Biochemist: The minibinder covers a patch of helices and loops on a bacterial HigA family addiction module antidote protein, where hydrophobic side chains lie among acidic ones.

The target is: MDDPITPGEVLLEEYLKPMGVSQNAMARAIGVAPGVINEIVCDRRSITLVLSIRFGAFFGQSDDFWHGLQVECDFRKLAREKKRLTDSIRPASTLGRIKDTS

The starting binder is: DEEAEAQQFLIFLYFRLRNGFPDIAREELQEGLEIAEKFIERGDFHFQKRARKIKRYIEKRLKELA

A model of the two together, with the target as the first chain:
């Protein structure tokens, strides 16, 4: 069984560590408060589109790369709850067909 | 930059493979494999190591689809 990964784990293990860049150095470089990068690495803060743009500039990547990872992560985390979230929701195509037969 | 786009494709595929995303097309897996082989052949040491790791995940999923 493969362990899941978070966008923060990708950031740390696939970018910062191989490049020898500390989390604090990255925070300074992209103009965010101390601790923001650590919160992302620890999966306590989501990568917003604004952060994704800053990450893309820092790493030479597209603006939406990191936000895309976060969206995929969020969908996967919600996959097991999807049934509960949607059980009572009927497709819009059925709204005009509901008739009171009483 | 083509190299940056190829790296992004490979990392995004790796992320989905690691997280058990079920609907990855065979064509995407095959494209990822070709990209990984390219980095294994001529990438920097760190990119080669990453590409070998990701290649293993791609091959595992391809076998599951076979």
């Amino acid at each position: 069984m493969d362990d899941p990964i978070t966008p923060g784990e990708v950031l740390l293990e696939e970018y910062l560590k191989p490049m020898g860049v500390s989390q604090n150095a990255m925070a300074r470089a992209i103009g965010v408060a101390p601790g923001v990068i650590n919160e992302i690495v620890c999966d306590r803060r989501s990568i917003t589109l604004v952060l994704s743009i800053r990450f893309g500039a820092f790493f030479g990547q597209s603006d939406d790369f990191w936000h895309g990872l976060q969206v995929e992560c969020d969908f996967r985390k919600l996959a097991r709850e999807k049934k509960r979230l949607t059980d009572s929701i009927r497709p819009a195509s059925t709204l005009g067909r509901i008739k009171d037969t009483s | 930059d083509e190299e940056a786009e190829a790296q992004q494709f490979l990392i995004f595929l790796y992320f989905r493979l690691r997280n058990g995303f079920p609907d990855i097309a065979r064509e995407e897996l095959q494209e990822g494999l070709e990209i990984a082989e390219k980095f294994i052949e001529r990438g920097d040491f760190h990119f080669q190591k990453r590409a070998r790791k990701i290649k293993r995940y791609i091959e595992k999923r391809l076998k599951e689809l076979a």

How do they meet?

Structural biologist: The binder's first helix lies across the target's Ile5, Phe65 and Leu69, while a loop and the third helix approach the target's Glu14 and Pro18. All structures and binding effects here are computed, not measured. Each trial swaps binder residues in the parent, the best design so far.

Biochemist: What's the predicted effect of Gln7→Tyr + His46→Pro on binding?

Structural biologist: Positive. Gln7 has no steady contact, whereas tyrosine reaches the target's Tyr15 and hydrogen-bonds to its Glu14 backbone. Pro46 rests on the target's Pro18, as histidine does, and the binder's Phe47 joins it. The tyrosine plausibly helps, though neither swap is isolated. Both carry forward.

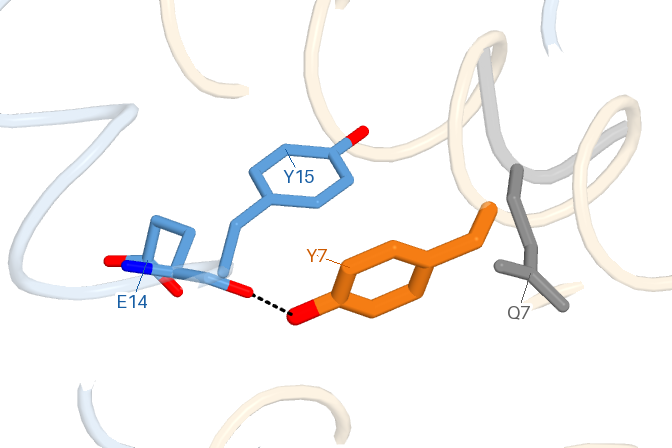
Gln7→Tyr near the target's Glu14 and Tyr15, with the old side chain gray, the new one orange and target residues blue. Throughout, dashed lines are the polar contacts of just the one model drawn; the discussion ignores those that don't recur across predictions.

Biochemist: What's your verdict on Phe47→Gln: help, hindrance or neither?

Structural biologist: A large predicted hindrance. This loop phenylalanine covers the target's Pro18 and Met19, while glutamine finds no steady partner. A polar amide probably suits that greasy spot poorly. Phe47 stays.

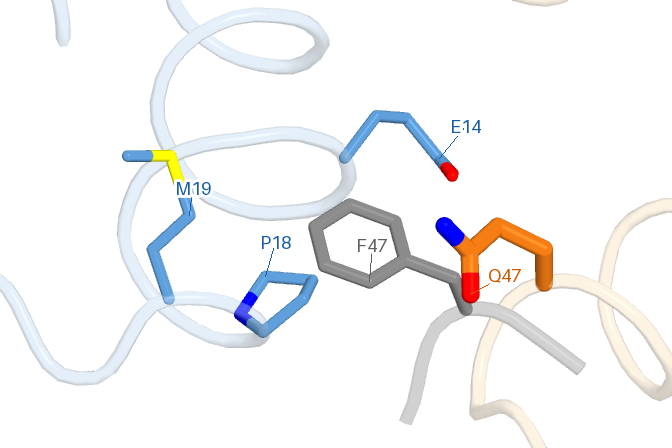
Phe47→Gln beside the target's Glu14, Pro18 and Met19.

Biochemist: Would Ile11→Val leave it binding any differently from the parent?

Structural biologist: Yes, more strongly, by prediction. Both residues sit in the first helix against the target's Glu14, Tyr15 and Phe65. Those unchanged partners don't explain the gain, though being one carbon smaller may ease a tight fit. Val11 joins the parent.

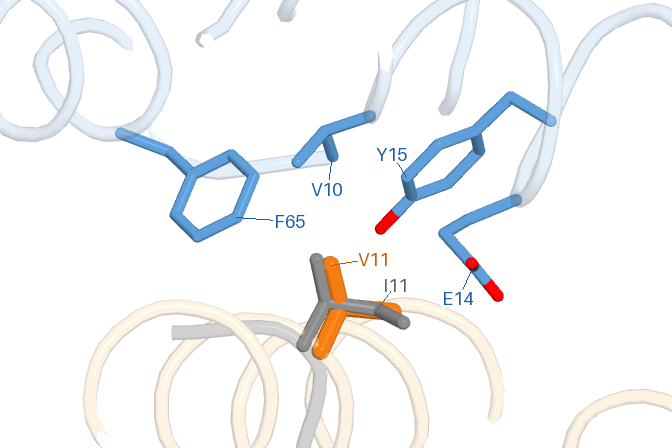
Ile11→Val among the target's Val10, Glu14, Tyr15 and Phe65.

Biochemist: And the effect of Asn19→Tyr?

Structural biologist: Strongly negative in the model. Asn19, in the first helix, touches the target's Pro4 and Arg76 and hydrogen-bonds to its Ile5 backbone. Tyrosine keeps that bond and adds contacts, including the target's Cys73, but leaves Pro4. The binder's Tyr57 also loses the target's Asp2, so the ring may displace the binder. Asn19 stays.

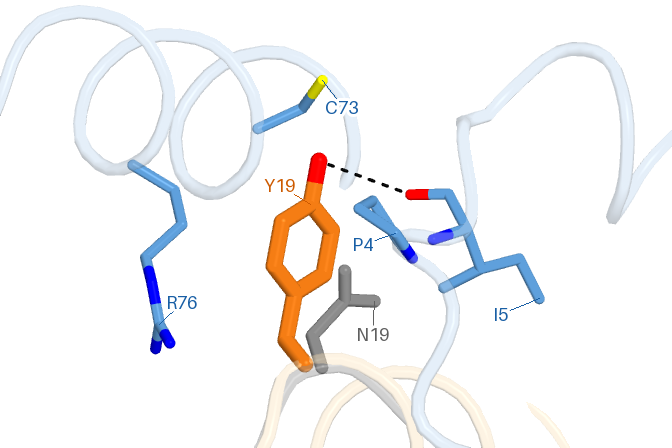
Asn19→Tyr near the target's Pro4, Ile5, Cys73 and Arg76.

Biochemist: Does Phe47→Gln help or hinder now that the parent carries Val11?

Structural biologist: It's predicted to hinder. This time glutamine touches the target's Pro18 and hydrogen-bonds to its Glu14 backbone, but misses its Met19. That bond apparently can't replace the ring's packing, so the parent stands.

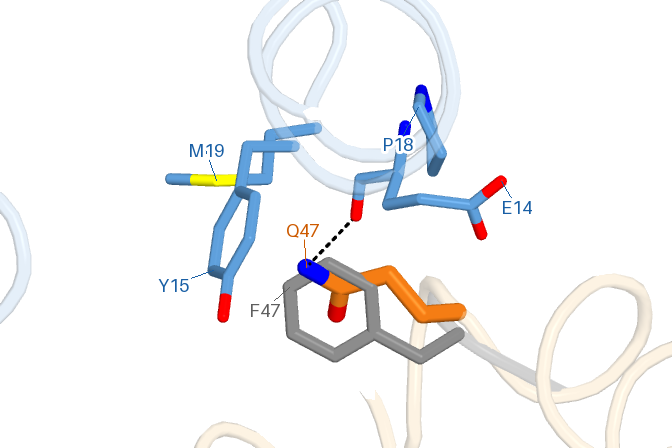
Phe47→Gln with the target's Glu14, Tyr15, Pro18 and Met19.

Biochemist: Would Asp1→Ala + Phe15→Arg + Arg18→Tyr + Asn19→Pro change binding?

Structural biologist: Yes, it's expected to be far weaker, and the model can't place this binder reliably. In the parent, Asp1 only grazes the target's Gly60, but Phe15 covers its Ile5 and Leu69, while Arg18 and Asn19 bond to its Asp3 and Ile5 backbone. Charge on a hydrophobic patch or proline in a helix could each do harm; I can't separate them. None is kept.

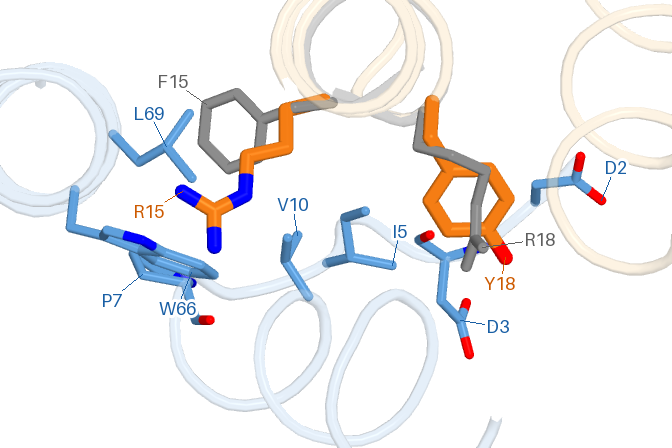
Phe15→Arg and Arg18→Tyr, laid onto the parent's pose, near the target's Asp2, Asp3, Ile5, Pro7, Val10, Trp66 and Leu69.

Biochemist: What's the effect of Gln8→Glu + Phe21→Val + Pro22→Lys + Phe47→Gln?

Structural biologist: Negative, as computed. Glu8 preserves glutamine's hydrogen bonds to the target's Ser62 and its contact with Phe65. In the loops, Val21 gives up the target's Glu72, position 22 has no steady partner either way, and Gln47 again misses the target's Met19. Given its earlier showing, Gln47 is a suspect, but blame is uncertain. The parent stands.

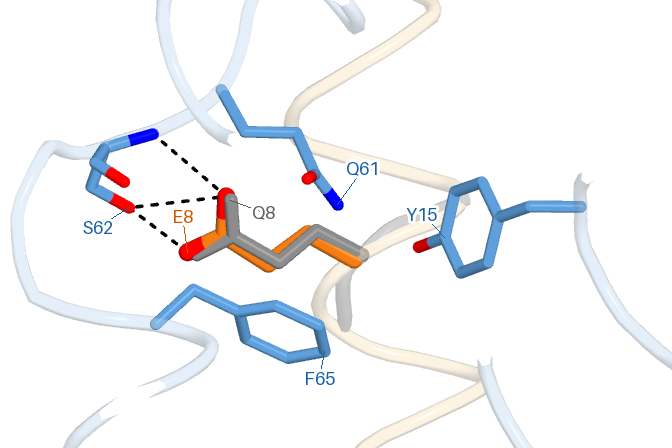
Gln8→Glu beside the target's Tyr15, Gln61, Ser62 and Phe65.

Biochemist: Your verdict on Asp1→Ser + Glu5→Leu + Phe12→Lys + Phe21→Val?

Structural biologist: A predicted help. Ser1 forms a backbone-to-backbone hydrogen bond with the target's Gly60, and Leu5 meets its Gln61, where glutamate has no steady contact. Lys12 keeps the target's Phe65 but loses Leu69, and Val21 leaves Glu72. The binder's Phe15 gains the target's Thr6, Pro7 and Val10. Shedding negative charge may suit this acidic target, though no swap earns individual credit. All four carry forward.

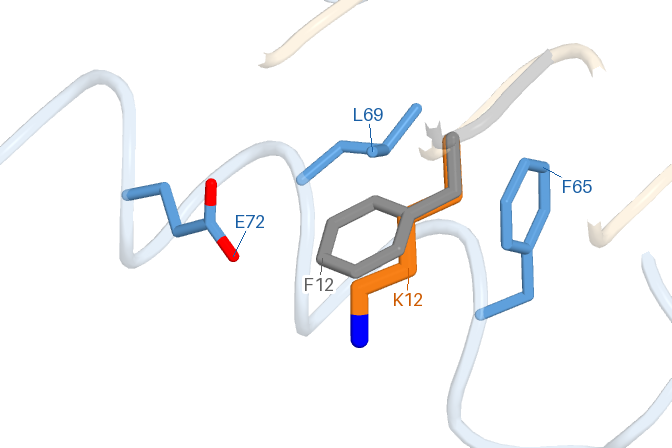
Phe12→Lys near the target's Phe65, Leu69 and Glu72.

Biochemist: Would Val11→Tyr bind any differently?

Structural biologist: Yes, far more weakly in the prediction, with no trustworthy placement on the target. Valine nestles among the target's Glu14, Tyr15 and Phe65, where an aromatic ring probably has no room. Val11 stays.

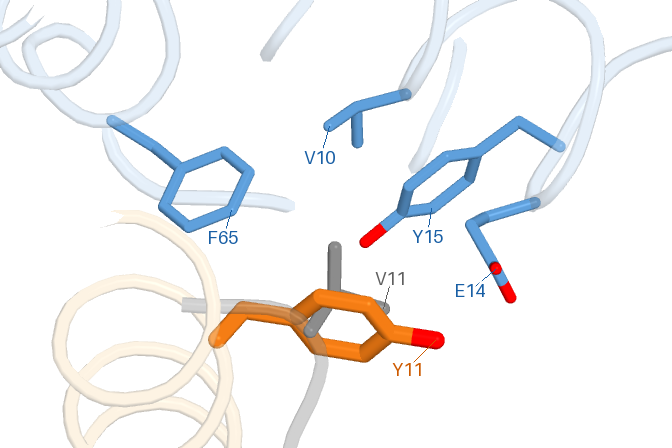
Val11→Tyr with the target's Val10, Glu14, Tyr15 and Phe65.

Biochemist: What does Gln8→Lys do?

Structural biologist: Its computed effect is negative, and large. Lysine still touches the target's Gln61 and Phe65 but loses the hydrogen bonds to Ser62, and the binder's Ser1, Ala4 and Leu5 lose their hold nearby. Glutamine and glutamate can accept hydrogen bonds, which lysine's charged tip cannot, and that may be the difference. Gln8 stays.

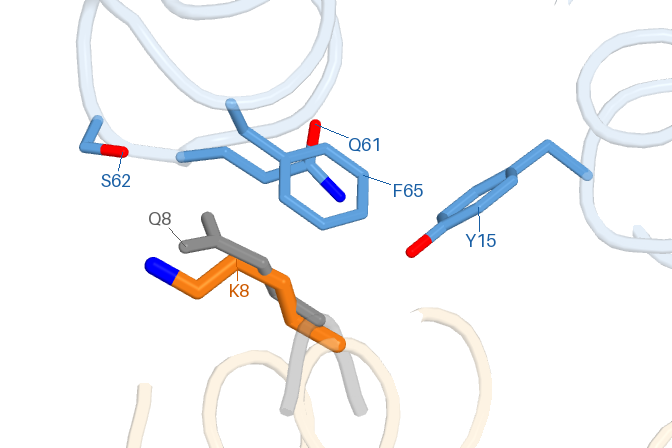
Gln8→Lys beside the target's Tyr15, Gln61, Ser62 and Phe65.

Biochemist: Is Arg50→Met a help or a hindrance?

Structural biologist: A hindrance, the model says. From the third helix, arginine forms a salt bridge with the target's Glu14, hydrogen-bonds to its Glu13 backbone and touches Pro18. Methionine offers only packing, against Glu14 and Pro18. The binder's Lys53 picks up the salt bridge, apparently without making up the loss. Arg50 stays.

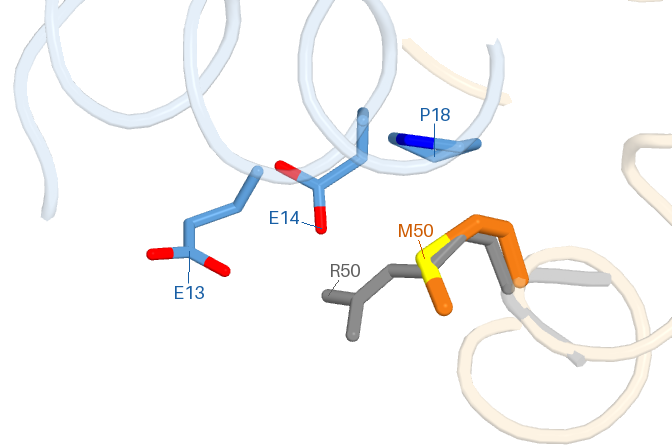
Arg50→Met near the target's Glu13, Glu14 and Pro18.

Biochemist: Would Asn19→Met + Arg50→His alter binding?

Structural biologist: Yes, it's predicted to weaken greatly. Met19 lies against the target's Glu72, Cys73 and Arg76, abandoning Pro4 and the Ile5 backbone bond. His50 hydrogen-bonds to the target's Glu14 but lacks arginine's salt bridge and its bond to Glu13. Either loss could matter, and neither swap is kept.

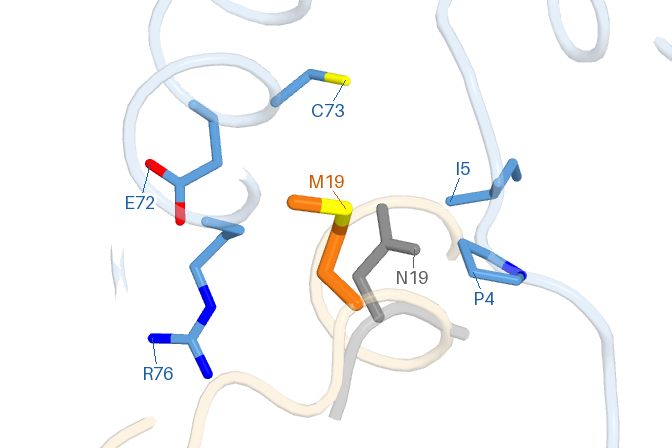
Asn19→Met among the target's Pro4, Ile5, Glu72, Cys73 and Arg76.

Biochemist: What's the effect of Tyr7→Arg?

Structural biologist: Negative, by prediction. Arginine still lies against the target's Tyr15, but the hydrogen bond to its Glu14 backbone disappears. Tyrosine's rigid ring and hydroxyl seem to fit here better than a flexible positive side chain. Tyr7 stays.

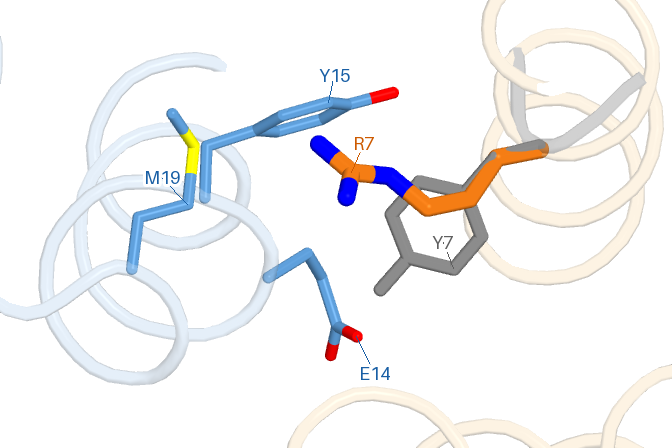
Tyr7→Arg beside the target's Glu14, Tyr15 and Met19.

Biochemist: And your verdict on Ala4→Gln + Arg50→Tyr?

Structural biologist: A major hindrance, as modelled. Early in the first helix, Ala4 sits against the target's Gly60, while the longer glutamine merely brushes that area. Tyr50 retains the target's Pro18 but loses arginine's polar links to Glu13 and Glu14. Both swaps may contribute, and the parent stands.

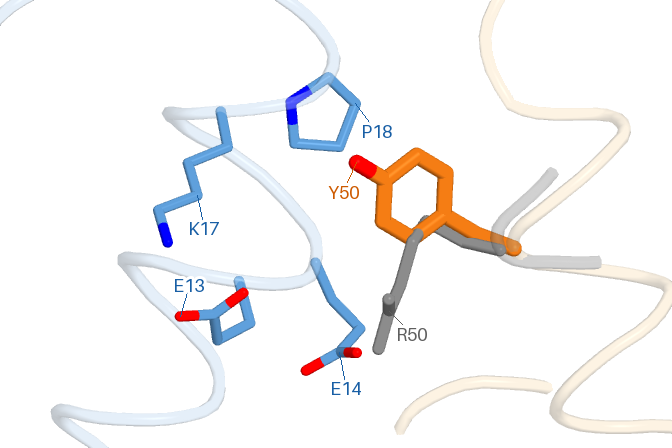
Arg50→Tyr near the target's Glu13, Glu14, Lys17 and Pro18.

Biochemist: Would Ala4→Ile + Val11→Leu bind differently from the parent?

Structural biologist: Yes, far more weakly, the model predicts. Ile4 only skims the target's Gly60 and Gln61, and Leu11 keeps its Glu14 and Tyr15 but loses Phe65. The binder's Ser1 and Tyr7 lose their hydrogen bonds too. Added bulk may lift the helix, though I can't say which swap is responsible. Neither is kept.

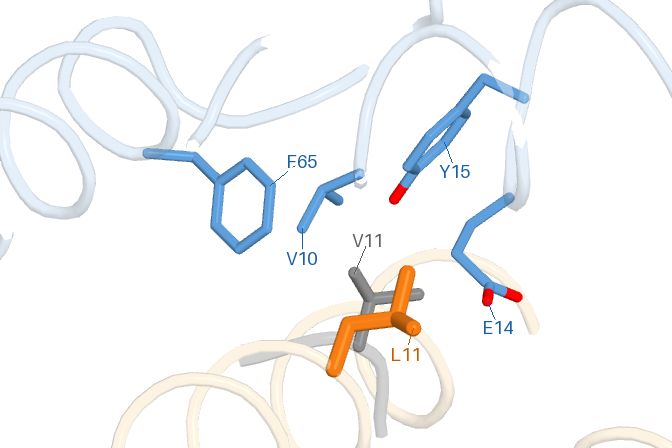
Val11→Leu among the target's Val10, Glu14, Tyr15 and Phe65.

Biochemist: What effect does Phe47→Met have?

Structural biologist: A negative one, in the prediction. Methionine is hydrophobic, yet it holds neither the target's Pro18 nor Met19 steadily. Together with the glutamine results, that suggests the ring's broad, rigid shape matters. Phe47 stays.

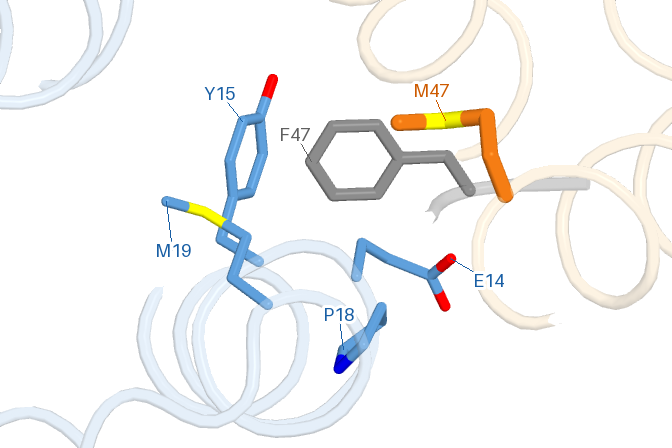
Phe47→Met with the target's Glu14, Tyr15, Pro18 and Met19.

Biochemist: Which design is best overall?

Structural biologist: The one carrying Asp1→Ser + Glu5→Leu + Gln7→Tyr + Ile11→Val + Phe12→Lys + Phe21→Val + His46→Pro. It's predicted to bind far better than the start, with a confidently modelled interface.

Its sequence is: SEEALAYQFLVKLYFRLRNGVPDIAREELQEGLEIAEKFIERGDFPFQKRARKIKRYIEKRLKELA

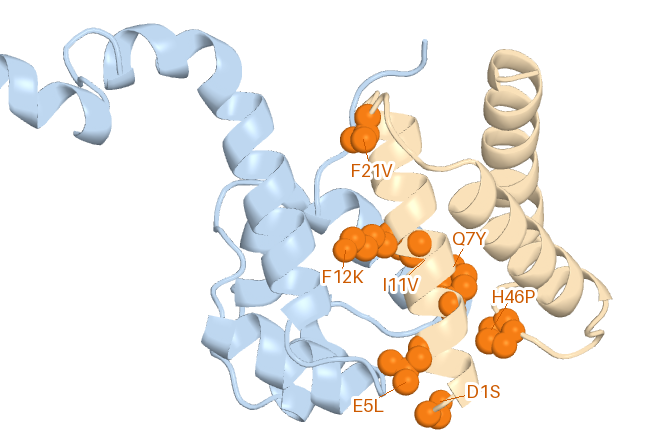
The final complex, with the target pale blue, the binder pale orange and side chains that differ from the start as orange spheres.

Biochemist: So what does this target want from a binder?

Structural biologist: The predictions favor a close-fitting first helix, with small, hydrophobic Val11 against the target's Tyr15 and Phe65. They favor aromatic rings at binder position 7, beside the target's Tyr15, and 47, over its Pro18 and Met19. Among polar residues, they favor Gln8 bonding to the target's Ser62, compact Asn19 to its Ile5 backbone, and positive Arg50 to its Glu13 and Glu14.

The binder's Phe15 on the patch around the target's Ile5 and Leu69, Arg18 on its Asp3 backbone, and Ser1, Ala4 and Leu5 along its Gly60 and Gln61 also carry the interface, though their swaps come only in groups.

The predictions argue against bulk at binder positions 11 and 19, and possibly 4, against lysine at 8 or arginine at 7, and against giving up the ring at 47 or the arginine at 50.